The target was a protein containing a cyclophilin-like domain, and the sequence used may represent only that domain. The site was a surface of strands and neighbouring loops, where aromatic side chains lay among polar and charged ones.

Target sequence: MTTREIKNGTKINMHFGSTVIPGILNDSEPARELISRLPFTIHASRYEFDVCGVMEKPLSFTDEDLIPGWKNGDIDFTTRGDYFTILFDNEENCYGEFVNLGVIDCEPSTMDSLNGSFDILIELA

The starting design was a helical minibinder of 67 residues: SKEEERRRRRRVMRRLRAQLEERKKRADPEEAQKADHLIFTLDMALAGDNDEESDKLIRKVREFLRQ

The predicted pose of the binder on its target:
Amino acid sequence: MTTREIKNGTKINMHFGSTVIPGILNDSEPARELISRLPFTIHASRYEFDVCGVMEKPLSFTDEDLIPGWKNGDIDFTTRGDYFTILFDNEENCYGEFVNLGVIDCEPSTMDSLNGSFDILIELA
Amino acid sequence: SKEEERRRRRRVMRRLRAQLEERKKRADPEEAQKADHLIFTLDMALAGDNDEESDKLIRKVREFLRQ
Repeated sequence: MTTREIKNGTKINMHFGSTVIPGILNDSEPARELISRLPFTIHASRYEFDVCGVMEKPLSFTDEDLIPGWKNGDIDFTTRGDYFTILFDNEENCYGEFVNLGVIDCEPSTMDSLNGSFDILIELA
Repeated sequence: SKEEERRRRRRVMRRLRAQLEERKKRADPEEAQKADHLIFTLDMALAGDNDEESDKLIRKVREFLRQ
């Protein structure tokens, strides 16, 4: 299973209670804006193929930051509803447009054990 | 025709989206968040063209609204 590749990214850790999910953020302007806010906590819930929560302060982006669909493992910001989301499944049927901020640095199947809701602490690794 | 079916599904999804918005106004915080995510997934499906995923989503939203 191949996640999106990022060179020279910024390593982060996302704490789902005692479970730590590592990630790598890219160098896009929206990702740099997110990095400037670390550390922070976001309340998020697990759904069928993503974990998402509303960001208190949305990220800035331009049309050039939008990509169609997702790859499993993507860490994205959604322009509708201001969601921070990790999309870990169903890439073969992907749809929509997203601001890609990075990718989780583990197998997307690691997310299968995360259920319910979390106050996710996100910080530099 | 497949085009007619696609137009019908999109009308259904827009109607379900409106019903979710109404449910959200009266829901407790946890149910409101679930409704909000379904609205988000409907908006993603409306931006795309995946018939099979749209049918699955319609069923899921209908099940949520029946509760």

On the target, the strands contributed H43, S45, D50, C52, T78, Y83, E97 and F98, and the loops contributed Y47 to F49, T79, R80, N90 and N93 to G96. All structures and binding outcomes described here came from computation, and none was measured. Each variant was made from the template, meaning the best design up to that point, and compared with it. Mutations always refer to the binder. The first template was the starting design, which could not be placed on the target with confidence.

The first variant carried F40L, in the binder's second helix, and predicted binding was reduced. The mutation replaced an aromatic ring with a smaller aliphatic side chain. Neither design had a dependable binding mode, so no particular contact could be blamed.

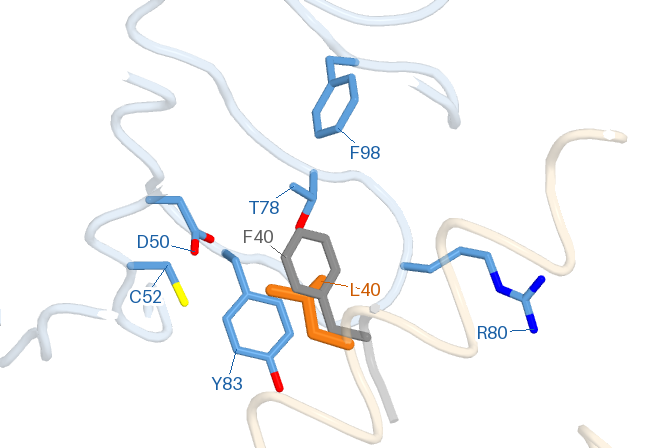
F40L is shown near target T78, R80, Y83 and F98, with the old side chain in gray, the new one in orange and target residues in blue. In every panel, a dashed line is a polar contact in that particular model; some don't hold up in repeat predictions, and the text doesn't count them.

A45W, E53T and K60R together were expected to hurt. They put a bulky indole on the second helix and, on the third, removed a negative charge and exchanged one basic residue for another. The binder's position remained uncertain, and the effects could not be separated.

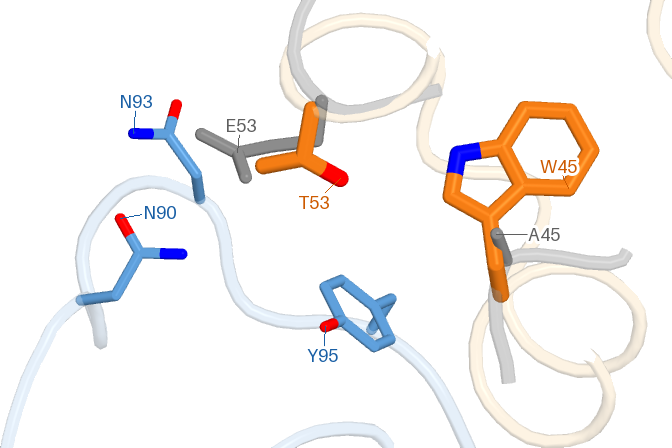
E53T and A45W are shown with target N90, N93 and Y95.

With F40N, the modelled interaction got weaker. A small polar amide offers much less nonpolar surface than phenylalanine, but without a settled pose there was no way to tell whether that was the cause.

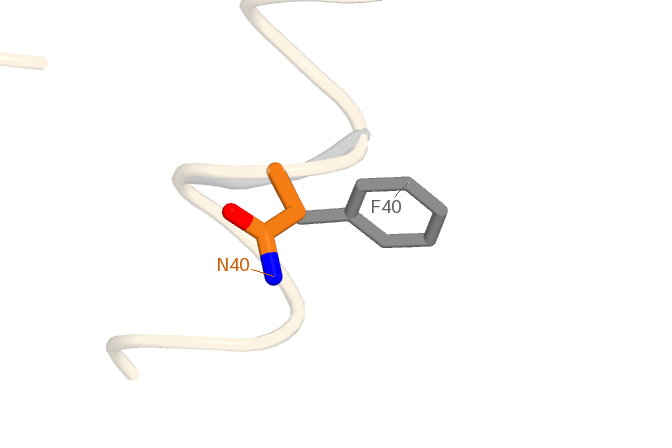
F40N is shown with the old binder laid onto the new pose, and no target residue is close enough to be drawn.

The combination of Q33L, F40D and A47S was predicted to weaken binding. Along the second helix, it made position 33 hydrophobic, position 40 acidic and position 47 slightly more polar. No reliable interface formed that could explain the result.

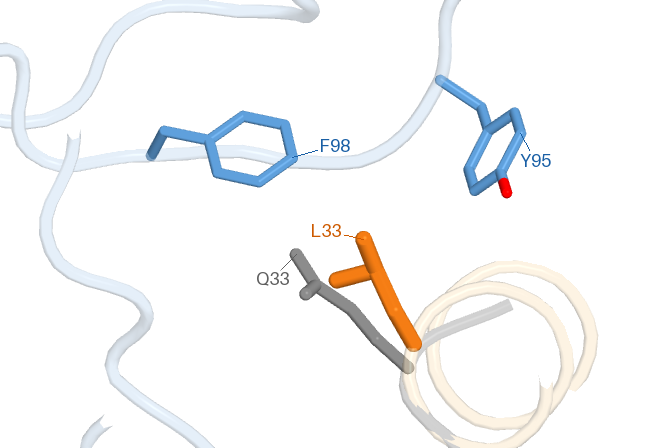
Q33L is shown with target Y95 and F98, with the old binder laid onto the new pose.

D36A with M44F reduced predicted binding. The second helix lost a carboxylate and traded a flexible methionine for a rigid ring, and the binder still had no well-defined place on the target.

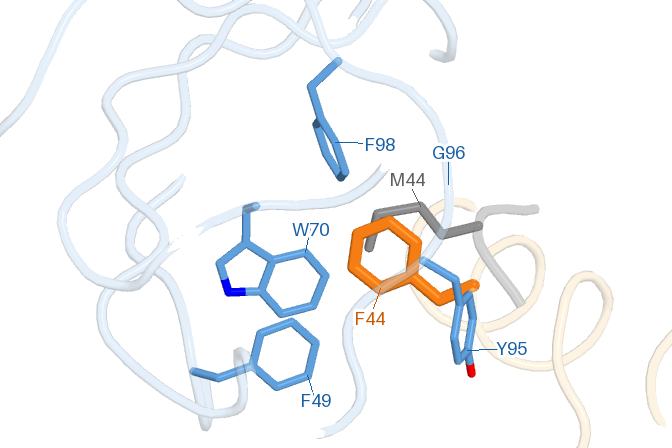
M44F is shown with target F49, W70, Y95, G96 and F98.

The next variant combined F40Q, D43Y and K60N, and was expected to hurt. In effect it moved an aromatic ring about one turn along the second helix and removed a positive charge from the third. Its pose was also too uncertain to interpret.

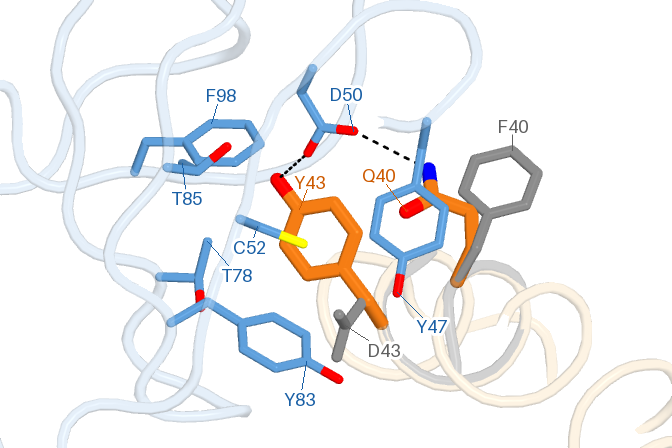
F40Q and D43Y are shown with target Y47, D50, T78, Y83 and F98, with the old binder laid onto the new pose.

For N50S and E53Q, the modelled interaction became weaker. The first mutation shortened a polar side chain in the loop between the second and third helices, and the second neutralised an acid just beyond it. There were no trustworthy contacts to compare.

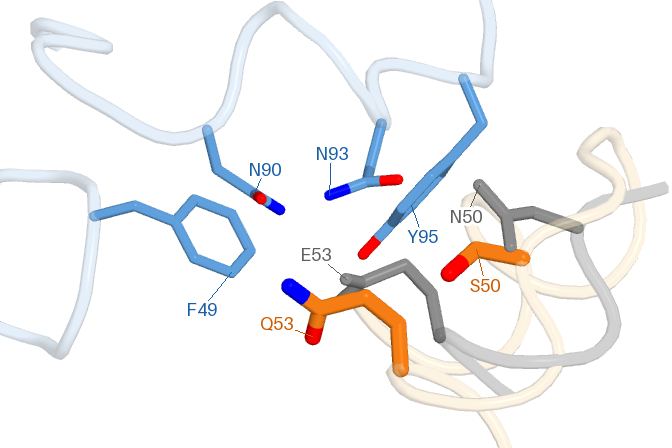
E53Q and N50S are shown with target F49, N90, N93 and Y95.

H37M paired with A47D was predicted to weaken binding. The second helix gave up an imidazole capable of hydrogen bonding and gained a negative charge near its end. The docking stayed unresolved, and the starting design remained the template.

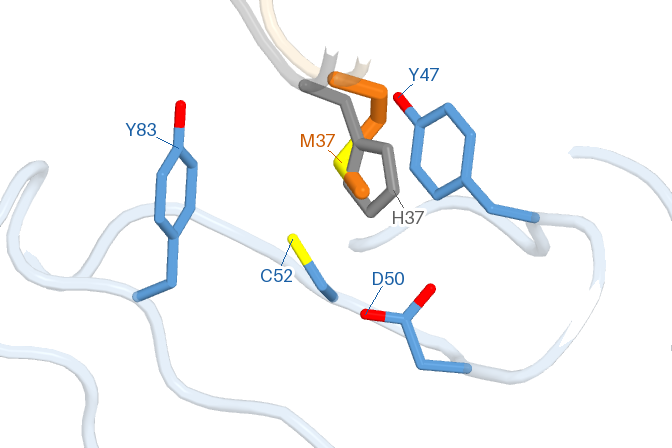
H37M is shown with target Y47, D50, C52 and Y83.

Q33E, on its own, improved predicted binding. The binder now adopted a confident pose, in which E33, early in the second helix, formed a hydrogen bond with S45 on a target strand. Glutamate is nearly the same shape as glutamine, but its charged end is a stronger hydrogen-bond acceptor, which may have helped fix the helix in place. Further along the binder, F40 rested against target T78 and Y83, while A45 and E53 met target Y95. This variant became the template.

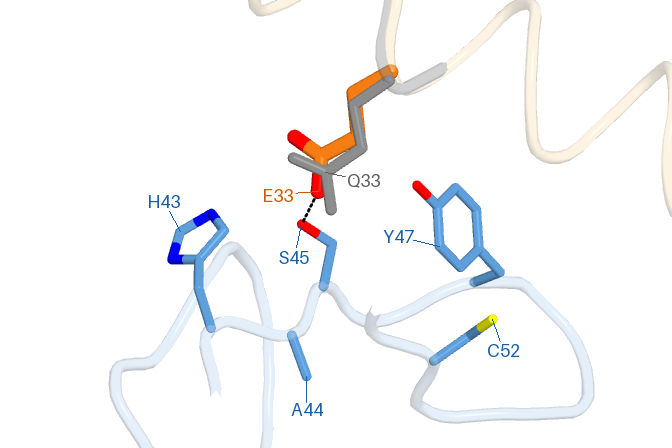
Q33E is shown with target H43, A44, S45, Y47 and C52.

F40L, A45M and E53R were then introduced together, and predicted binding was reduced. In the template, F40 had covered target T78 and Y83, A45 had touched target Y95, and E53 had lain against target N93 and Y95. The variant no longer docked with confidence. Removing the ring, lengthening the side chain at 45 or reversing the charge at 53 could each have contributed.

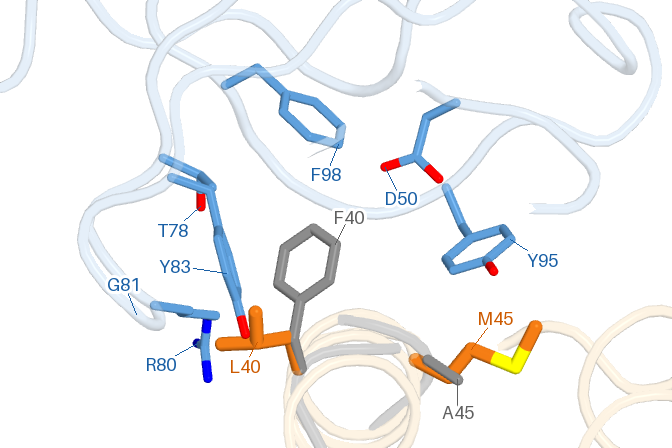
F40L and A45M are shown with target T78, R80, Y83, Y95 and F98, with the variant laid onto the earlier design's pose.

With A47L and K56R, the modelled interaction got much stronger. Binder A47 had only grazed target R80, whereas leucine reached target G96 and E97. Glycine leaves the backbone exposed, so a hydrophobic side chain can plausibly lie close against it.

On the third helix, K56 had made no consistent contact, but R56 formed a salt bridge with target E48 and leaned on target F49. Arginine's flat guanidinium group suits both a carboxylate and an aromatic neighbour. Binder L57 also gained contact with target Y95, while E53 lost its contact with target N93. Neither mutation was tested alone, and both were carried into the new template.

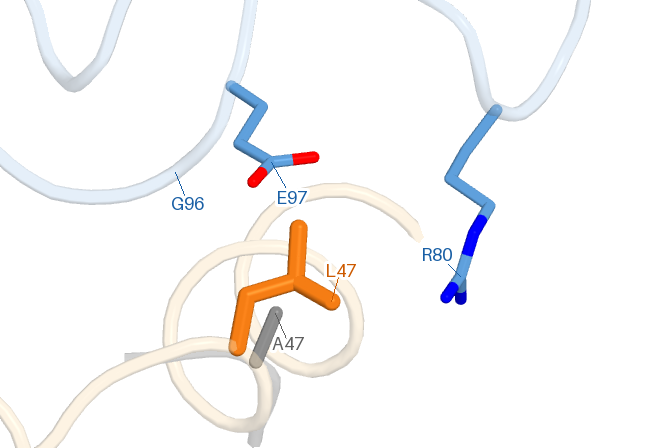
A47L is shown with target R80, G96 and E97.

F40Y together with L47E was expected to hurt. Binder Y40 kept the ring's contacts with target T78 and Y83 and exchanged target F98 for R80. Binder E47 formed a salt bridge with target R80, but it gave up leucine's packing on target G96 and E97 and brought its own negative charge close to E97. Binder M44 also lost target R80, and N50 lost its hydrogen bond to the backbone of target N93. Charge repulsion and lost packing may have outweighed the new ion pair.

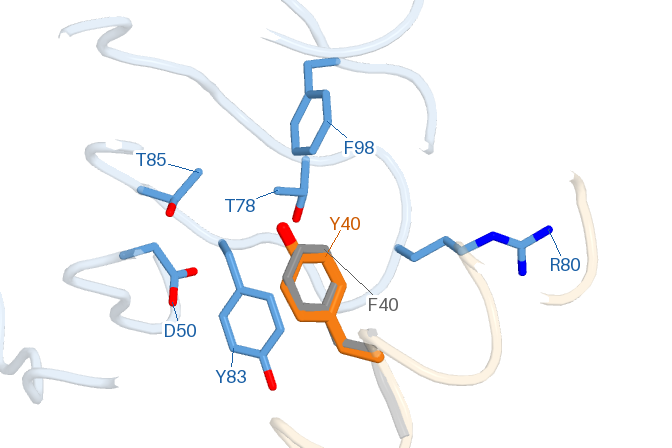
F40Y is shown with target D50, T78, R80, Y83 and F98.

K34Y and F40I, made together, were predicted to weaken binding greatly. Binder Y34 settled against target Y47, which lysine had only brushed, and binder T41 gained target Y95. However, I40 contacted target R80 and Y83 without reaching T78 or F98. The binder also lost the backbone hydrogen bond from D36 to target Y83, the packing of H37 on target C52, and the bond from N50 to the backbone of target N93. A short, branched side chain may have been a poor substitute for the ring, shifting the helix.

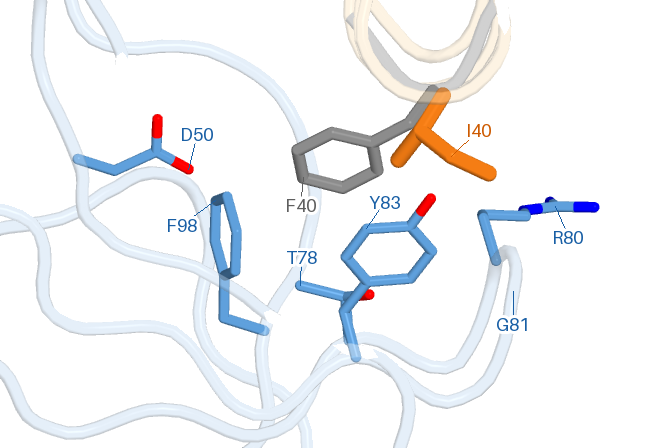
F40I is shown with target T78, R80, G81, Y83 and F98.

The set M44W, L47G and R56K sharply reduced predicted binding. Binder M44 had occupied the middle of the interface, among target T78, R80, Y95, G96, E97 and F98, and tryptophan may have been too large for that space. The other mutations removed the leucine lying on target G96 and E97 and the arginine engaging target E48 and F49. With all these positions altered, no dependable pose survived.

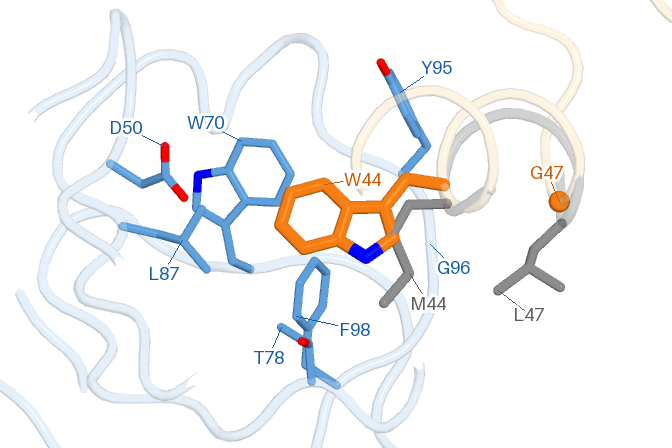
M44W and L47G are shown with target W70, T78, Y95, G96 and F98.

K34Y, F40Y and A45I in combination greatly improved predicted binding. Binder Y34 again packed against target Y47, and Y40 lay across target T78, R80 and Y83 in place of phenylalanine's T78, Y83 and F98. Isoleucine at 45 kept alanine's contact with target Y95 while offering more nonpolar surface. Binder T41 also reached Y95, and E53 gained a hydrogen bond to target N90 and regained target N93. These gains came with the loss of binder R56 from target F49 and binder L57 from target Y95.

K34Y and F40Y had each appeared in a variant with weaker predicted binding, so their value depended on what accompanied them or was masked by it. Keeping both a ring at 40 and leucine at 47 may have let the added packing count, although no single mutation could be credited. All three entered the template.

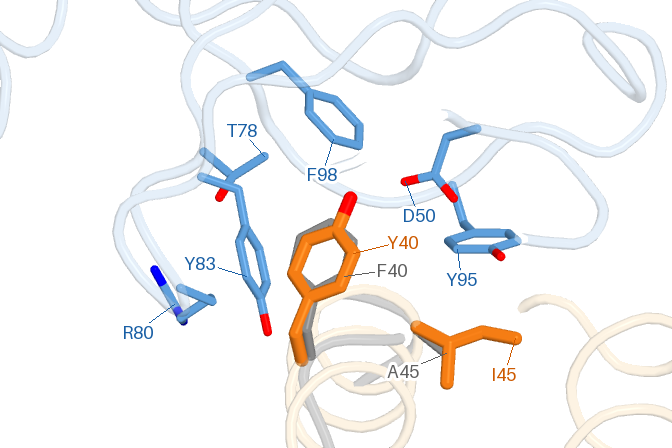
F40Y and A45I are shown with target T78, R80, Y83, Y95 and F98.

M44Y alone made the modelled interaction much weaker. Tyrosine retained most of methionine's neighbours, losing target E97, and added a hydrogen bond to the backbone of target T79. Nearby, binder Y40 gained a hydrogen bond to target D50 but left R80. These exchanges did not readily explain so large a drop. One possibility was that a rigid ring fitted this crowded spot less well than a flexible chain, as the earlier variants with phenylalanine and tryptophan here also had lower predicted binding.

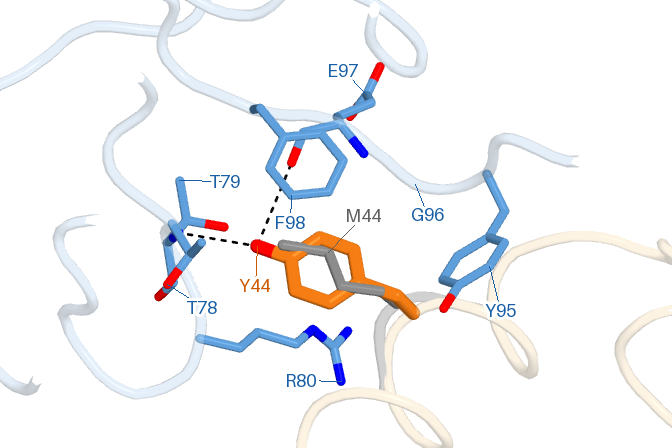
M44Y is shown with target T78, T79, R80, Y95, G96, E97 and F98.

L47Y with E53Q was expected to hurt substantially. The binder's tyrosine at 47 made only glancing contact with target R80 and did not replace leucine on target G96 and E97. Binder Q53 still lay against target N93 and Y95 but lacked the hydrogen bond to target N90, perhaps because an amide is a weaker acceptor than a carboxylate. Binder H37 lost target C52, and M44 lost target T78 and E97, suggesting a disturbance along much of the second helix.

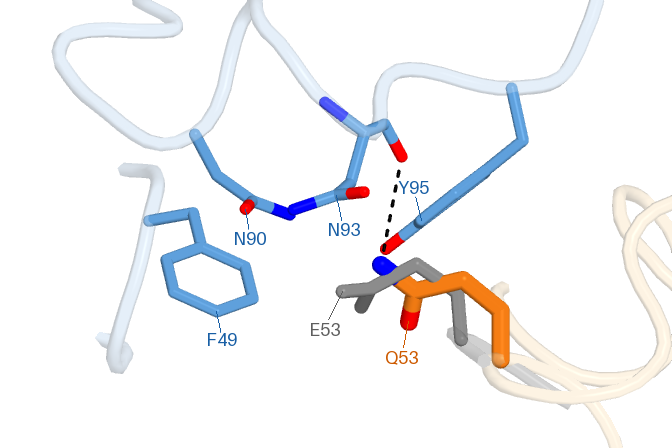
E53Q is shown with target F49, N90, N93 and Y95.

M44I, I45V and R56K together were predicted to weaken binding by a wide margin. Binder I44 contacted target F49, W70 and F98, keeping only F98 of methionine's partners, and the shorter V45 no longer held target Y95. Binder L47 came away from target G96 and E97, and N50 lost its hydrogen bond to the backbone of target C94. Because K56 preserved the salt bridge with target E48, the mutations on the second helix seemed the likelier cause.

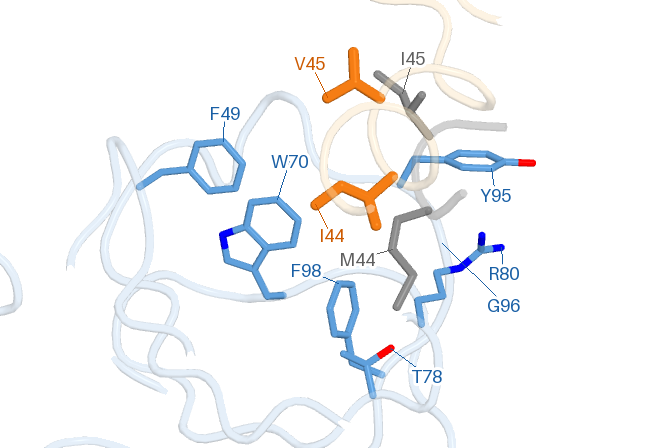
M44I and I45V are shown with target F49, W70, T78, Y95 and F98.

The best design overall was the template carrying Q33E, K34Y, F40Y, A45I, A47L and K56R. Its modelled interface was confident, and its predicted binding was far stronger than that of the starting design.

Final sequence: SKEEERRRRRRVMRRLRAQLEERKKRADPEEAEYADHLIYTLDMILLGDNDEESDRLIRKVREFLRQ

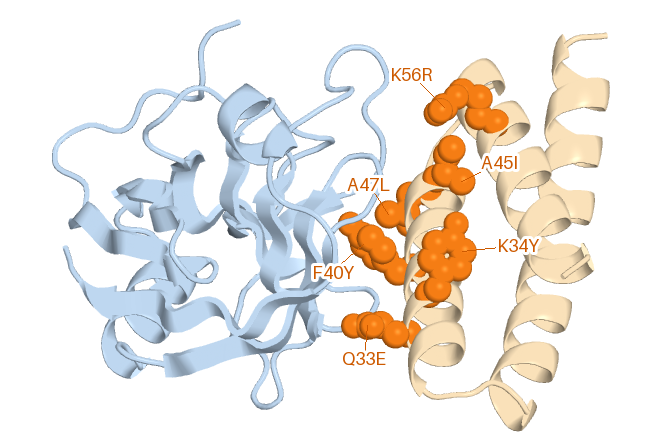
The whole final complex is shown with the target in pale blue, the binder in pale orange and the side chains that differ from the start as orange spheres.

The predictions favored a helix lying across the site, with flexible methionine at binder position 44 among target T78, R80 and Y95 to F98. Around it, they favored an aromatic ring at 40 over target T78 and Y83, and leucine at 47 against target G96 and E97. Tyrosine at 34 on target Y47 and isoleucine at 45 on target Y95 completed this packing, though both were supported only in combination.

Polar contacts secured the rest. Glutamate at binder position 33, the only mutation to improve predicted binding by itself, bonded to target H43 and S45 in the final model. Binder D36 and H37 bonded to target Y83 and D50, N50 to the backbone of target N93 and C94, and E53 to target N90. The basic binder residues R56 and K60 paired with target E48.

The predictions argued against aromatic or branched replacements at 44, non-aromatic residues at 40, an acid, glycine or tyrosine at 47, and loss of the glutamate at 53, although much of that evidence came from combined mutations. A new hydrogen bond or salt bridge did not improve predicted binding in the variants that also disturbed the packing around binder positions 44 and 47.